Substitutions in a nanobody against the BH3125 protein

The starting design was a 113-residue nanobody with no reliably predicted position on its target, the BH3125 protein from Bacillales. All structures and binding changes here were computed from modelled interfaces, not measured.

Target sequence: MKVSSKGEYCLRALIILAKQPERRFTVHELSKHTLVPPPYLEKLLSQLRVLSYITSKRGKGGGYQLSRDARDISMGEVIRQLEGPLAPMSCVSVTSYQSCELEQGCLLKPLWGLVRDTVANVLDQTTLADLIENKLGQRKVK

Starting nanobody: EVQLVESGGGVVQPGGSLRLSCVASRITIRNIRMAWYRQTPGNQRDWLATIQDDVPPLYADSVKGRFTVSRDNAKNTVYLQMNSLRPEDTALYYCRDGKYSYWGQGTLVTVSS

In silico complex, binder last:
Amino acid sequence: MKVSSKGEYCLRALIILAKQPERRFTVHELSKHTLVPPPYLEKLLSQLRVLSYITSKRGKGGGYQLSRDARDISMGEVIRQLEGPLAPMSCVSVTSYQSCELEQGCLLKPLWGLVRDTVANVLDQTTLADLIENKLGQRKVK
Amino acid sequence: EVQLVESGGGVVQPGGSLRLSCVASRITIRNIRMAWYRQTPGNQRDWLATIQDDVPPLYADSVKGRFTVSRDNAKNTVYLQMNSLRPEDTALYYCRDGKYSYWGQGTLVTVSS
């Protein structure tokens, strides 16, 4: 799993929207808060809209707004949608599985599976609400 | 590959009830957020409800008090009980998993006046 600048910038936008869920933000306002240039941010917001994380309204009083309750949006879901599989190797990927020629008896597969499960557990248990409430420093990783 | 199959849609009079089902395969829904959405032509999908084990379900204001989401993990199935239906509830109803974001094909609900 790797978080690109696309992933990070999308998460910045979602955090801003989640802090004021009843408010609509223009791309210019979001650009100021996220430090992402408006043309690039517009492209990212379009992707977030296609993925059903935000809604948009044109015209006066328009802008972007979170479409789901922040408690319904897990970081694991968002990252899978934006970056692809969480697994470090395709042989342990749930969504993009590819076998390898050494898979039977492979001693590395259990290692990568454990890494994948650990990352997925943390991300799937972390919601956008947890981020905006700044609760991660209080959570134990199991 | 993961498959979500909705059923239970149909035609109902205003004030009536329907129960939708969403059967999942190749994914175990236990400990996964499952959600219902609906869509009218020309519009984005609207979130309706989310269910997760061990916490109360979440509902959009437009359906709170009328719709109830539930799950049966042994049958790998999520349900949406829709009561007090109105003409504006006419839509294609989708279920979605909140971990991988797979969508079903939808089941049509028509509330005729």

Numbering runs sequentially along each chain, without an antibody scheme. Every substitution was made in the binder, and each variant was compared with the baseline, the best design up to that point.

The first variant combined R33S in CDR1 with L58Q in CDR2, where neither old residue had assignable contacts. The predicted result was a loss of binding. The nanobody still had no settled position, so contacts could not explain why.

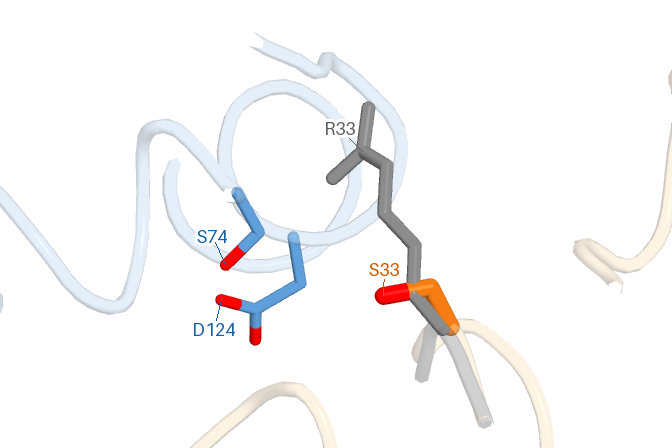
R33S near target S74 and D124, with the old binder overlaid on the new pose, the old side chain gray, the new one orange and target residues blue. Throughout, dashed lines are the polar contacts of just the one model drawn; the text goes by what most predictions agree on, which may be fewer bonds.

P56N and L58H changed CDR2 of the same unplaced starting design. Once they were in, the binder was predicted to bind far more tightly, and this became the baseline. A defined pose appeared, with H58 lying against target R71 and D72 and hydrogen-bonding to both, while N56 made no lasting contact. Histidine's ring can both pack and hydrogen-bond, making it the likelier contributor, though it was not tested alone.

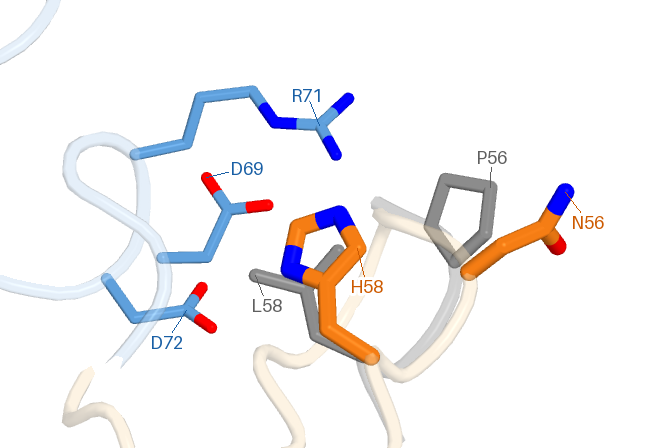
L58H and P56N with target D69, R71 and D72.

D97A and S101M came next, in CDR3. D97 had grazed target E77, while S101 had hydrogen-bonded to it and rested against target Q81. With this pair, predicted binding went down sharply, and no dependable pose remained. Trading polar groups for hydrophobic ones may have suited this polar patch poorly.

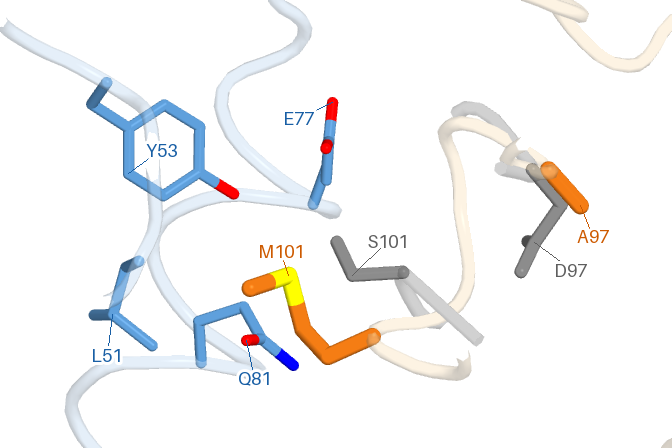
D97A and S101M with target L51, Y53, E77 and Q81.

R33N and R96M removed arginines from CDR1 and CDR3. R33 had hydrogen-bonded to the backbone of target R71 and leaned on target D72. R96 had formed a salt bridge with target E77 and a hydrogen bond to the backbone of target L51, despite sitting near the like charge of target R68. The pair amounted to a large downgrade in modelled binding, and the placement became uncertain. Methionine cannot reproduce arginine's polar bonds, which was plausibly part of the cost.

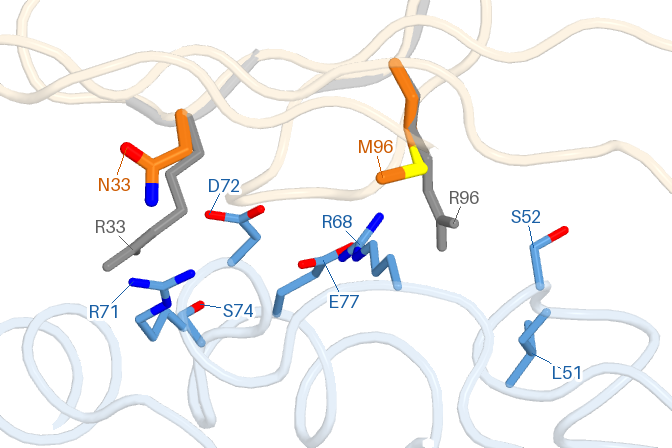
R33N and R96M with target L51, R68, R71, D72 and E77.

R33K and D97S altered the arginine beside target R71 and D72 and the aspartate skirting target E77. When they went in, computed affinity fell steeply, leaving no trustworthy pose. Lysine kept the charge at 33, so arginine's shape may have mattered, or D97 may have supported its loop.

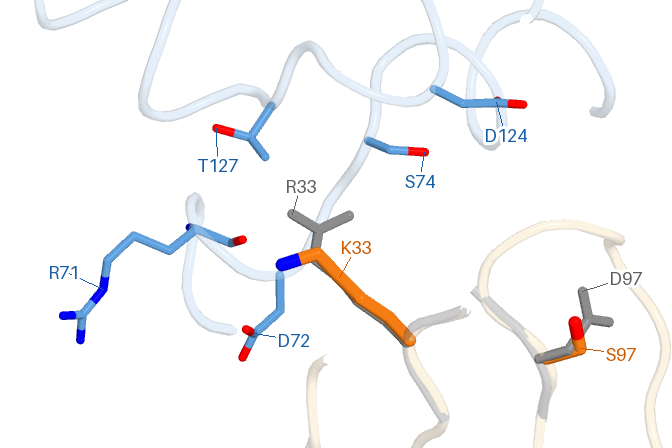
R33K and D97S with target R71, D72 and S74.

T50I in CDR2 was paired with K99R in CDR3. T50 had sat against target D72. K99 had touched target R80 and D124, with a backbone hydrogen bond to the former and a salt bridge to the latter. The variant was likely a major setback, and its position was unresolved. Isoleucine may have crowded the aspartate, or the bulkier arginine may have fitted poorly beside target R80.

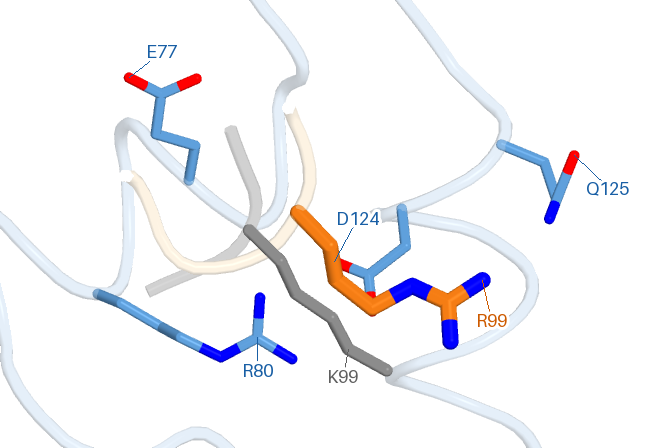
K99R with target E77, R80, D124 and Q125.

D53I replaced a CDR2 residue with no persistent contact, and S101G removed the side chain that met target E77 and Q81. The modelled result was an improvement in binding, and both were carried forward. I53 made no stable contact, and G101 only brushed the serine's former partners. Elsewhere, binder T50 and Q52 gained hydrogen bonds to target D72, and binder R96 gained one to target Q81. Binder K99 lost its salt bridge, and Y100 lost contact with target V94. Glycine may have let the interface settle differently, but its effect could not be separated from that of D53I.

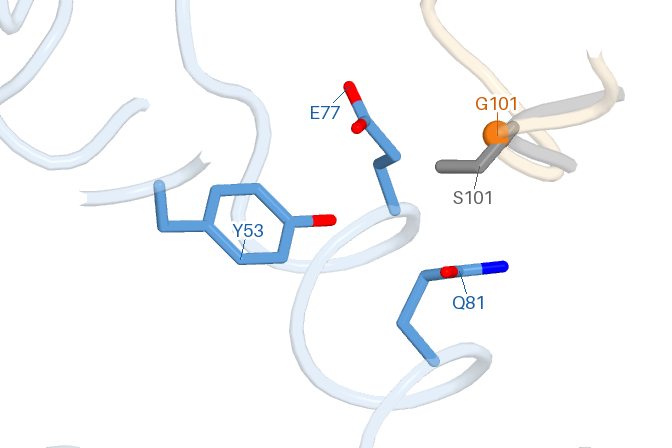
S101G with target Y53, E77 and Q81.

R96L and Y100T both fell in CDR3. R96 had bonded to target L51, E77 and Q81. Y100 had lain against target R80 and T95, its backbone hydrogen-bonding to target Q81. Once substituted, the binder was expected to bind far more loosely, and it could not be placed reliably. Losing the arginine's bonds, the aromatic surface or both probably undermined the loop's hold.

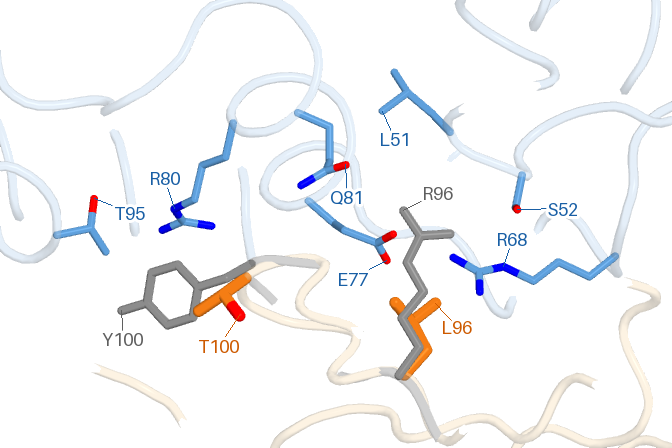
R96L and Y100T with target L51, E77, R80, Q81 and T95.

A35V enlarged a CDR1 alanine that just reached target R68, while V55G trimmed a CDR2 residue with no regular partner. With these changes predicted binding went up, and the variant became the baseline. V35 now packed against target R68, and G55 remained without a partner. Binder W47 gained contact with target D69, K99 recovered its salt bridge to target D124, and Q44 shifted its hydrogen bonding from the backbone of target R49 and I54 to that of S56. Valine plausibly filled a small gap beside the arginine, although V55G may have contributed.

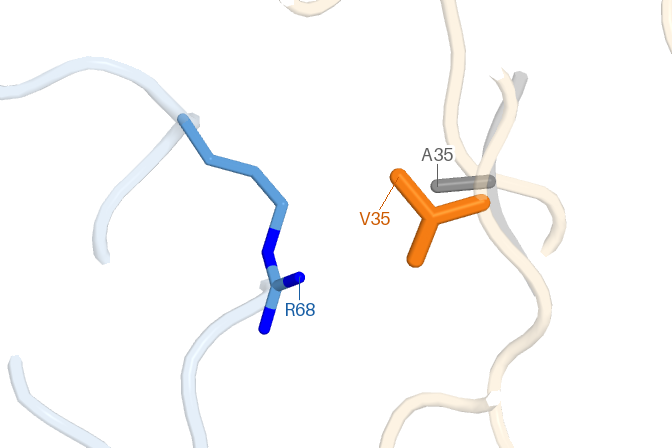
A35V with target R68.

G98V and G101N gave side chains to CDR3 glycines. G98 had lightly touched target S74 and E77, and G101 target E77 and Q81. This was a large downgrade to predicted binding. V98 pressed against target R68 and E77, N101 against target Q81, and binder Y37 against target R68, but the backbone of binder Y100 lost its hydrogen bond to target Q81. The added bulk may have displaced the loop, so more contact did not mean a better fit.

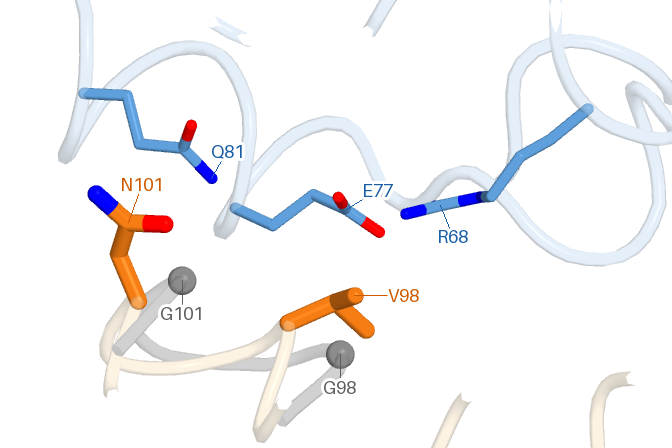
G98V and G101N with target R68, E77 and Q81.

R33K and R96P changed the arginine resting on target D72 and the one bonded to target L51, E77 and Q81. When they were introduced, expected affinity dropped heavily and no clear pose emerged. Like methionine and leucine, proline lacks arginine's charged group, a plausible common cause, and it also constrains the backbone.

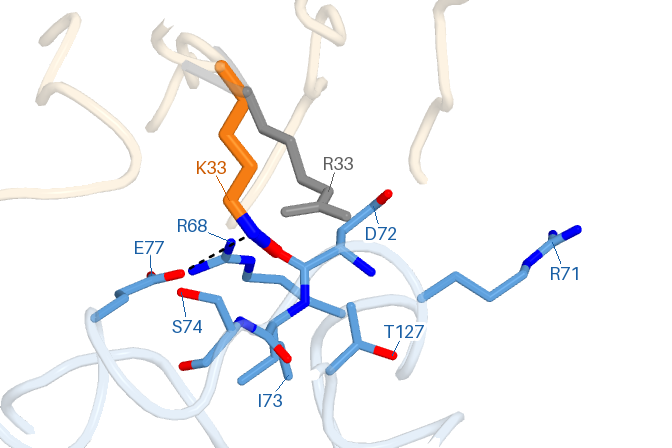
R33K with target R68, R71, D72 and E77.

Q52R replaced the CDR2 glutamine hydrogen-bonded to target D72, while R96L again removed the partner of target E77. The pair was likely a severe setback, with no credible placement. An arginine near target D72 apparently could not make up for losing R96, and may have done harm itself.

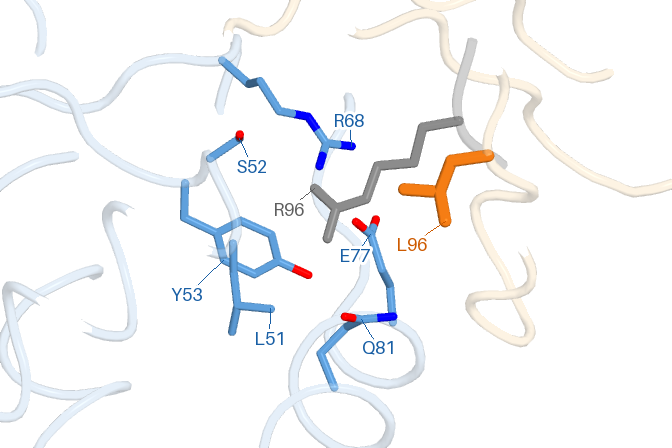
R96L with target L51, R68, E77 and Q81.

G98R and Y100D put charges in place of the glycine near target S74 and E77 and the tyrosine lying across target R80, V94 and T95. The computed result was a large loss of binding, and the pose became doubtful. Arginine may have been too big for 98, while aspartate would offer little of the tyrosine ring's packing surface.

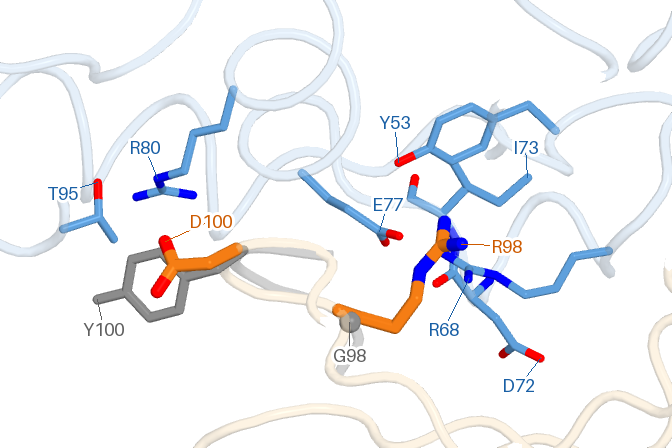
G98R and Y100D with target R68, E77, R80 and T95.

G98K and G101S replaced the glycines that skimmed target E77. Once they were made, the binder was modelled as binding far more loosely, without a definite position. Serine at 101 had been compatible with a clear pose earlier, so the lysine was the stronger suspect.

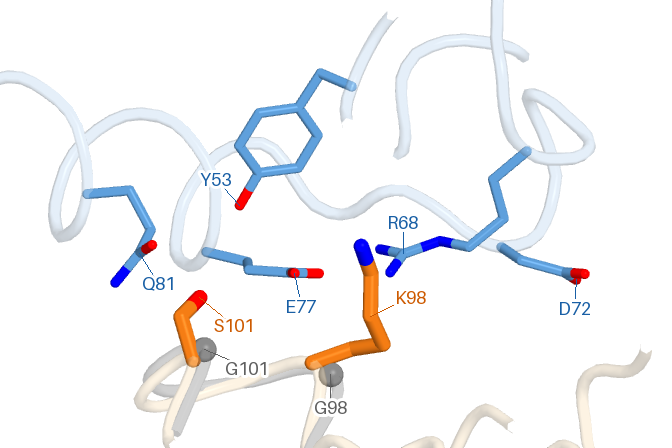
G98K and G101S with target R68, D72, E77 and Q81.

R33K and V35E altered residues packed against target D72 and R68, respectively. With both in place, predicted binding went down a long way. K33 formed a salt bridge with target E77 and hydrogen-bonded to the backbone of target D72, while E35 formed a salt bridge with target R68. However, K33 also sat near target R68, and E35 near target E77. Binder R45 gained a backbone hydrogen bond to target S52, but Q44 lost target T55 and S56, and W47 lost target D69. Like-charge repulsion and the shifted framework may have outweighed the new bridges.

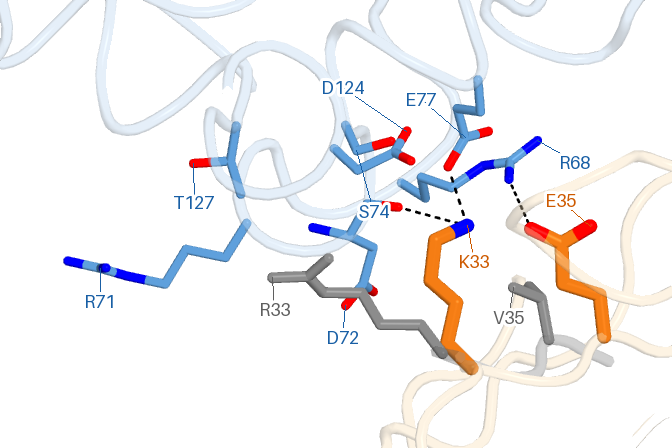
R33K and V35E with target R68, D72 and E77.

T50S shortened the threonine that touched and hydrogen-bonded to target D72, and G98K replaced the glycine beside target S74 and E77. Together they were a steep downgrade in computed binding, leaving the placement unclear. Since serine keeps the hydroxyl, crowding at 98 seemed the likelier cause, consistent with the other variants there.

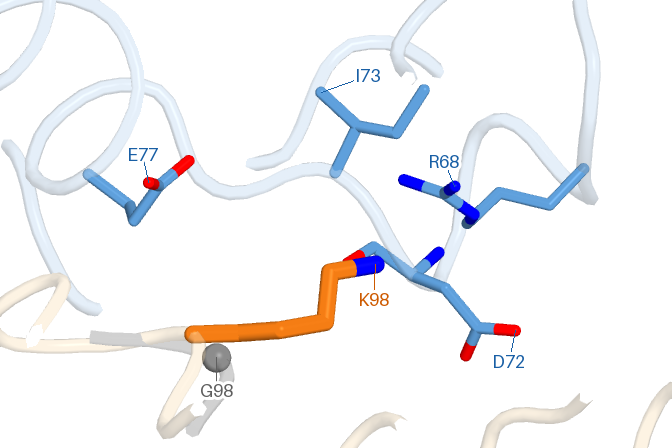
G98K with target R68, D72, I73 and E77.

T50V removed the hydroxyl bonded to target D72, and Y102L replaced a CDR3 ring resting on target T95. When these went in, predicted affinity fell. V50 still touched target D72 without the hydrogen bond, and L102 had no consistent contact. Binder H58 lost target R71 and W47 lost target D69, although K99 gained a backbone-to-backbone hydrogen bond with target E77. Either the missing hydroxyl or the missing ring could have been responsible.

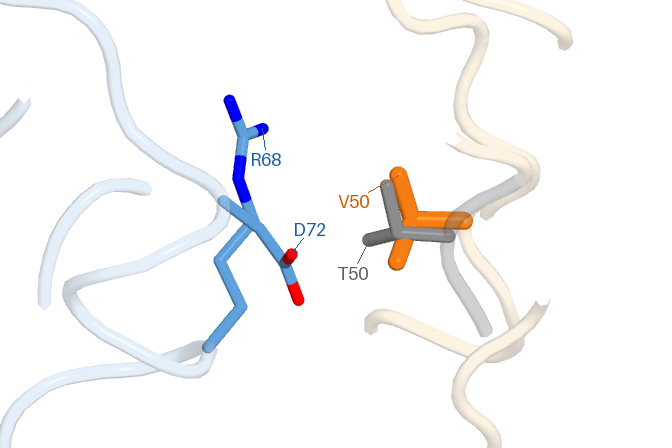
T50V with target R68 and D72.

The best design overall carried A35V, D53I, V55G, P56N, L58H and S101G. It had a well-defined interface and was predicted to bind far better than the start.

Its sequence: EVQLVESGGGVVQPGGSLRLSCVASRITIRNIRMVWYRQTPGNQRDWLATIQIDGNPHYADSVKGRFTVSRDNAKNTVYLQMNSLRPEDTALYYCRDGKYGYWGQGTLVTVSS

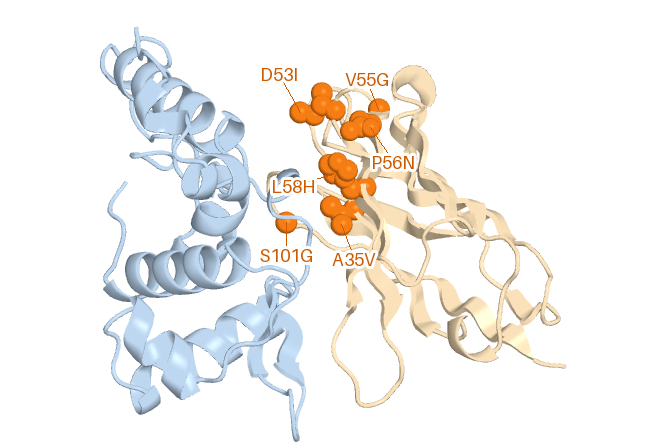
The whole final complex, with the target pale blue, the binder pale orange and side chains that differ from the start as orange spheres.

The predictions favored a binder that surrounded target D72 with hydrogen-bonding side chains (T50, Q52 and H58), with R33 packed alongside. In CDR3 they favored arginine at 96 to reach target L51, E77 and Q81, lysine at 99 toward target D124, and tyrosines at 100 and 102 over target T95. Glycines at 98 and 101 appeared to let that loop sit close. A modest, uncharged valine at 35 suited target R68, and binder framework residues Y37, Q44, W47 and W103 extended the interface.

Because substitutions came in pairs, these individual preferences remained inferences. The predictions consistently went against variants that replaced binder R33, T50, R96, D97 or Y100, or added bulk at 98. They also suggested caution with new charges between target R68 and E77, where attracting one residue could mean repelling the other.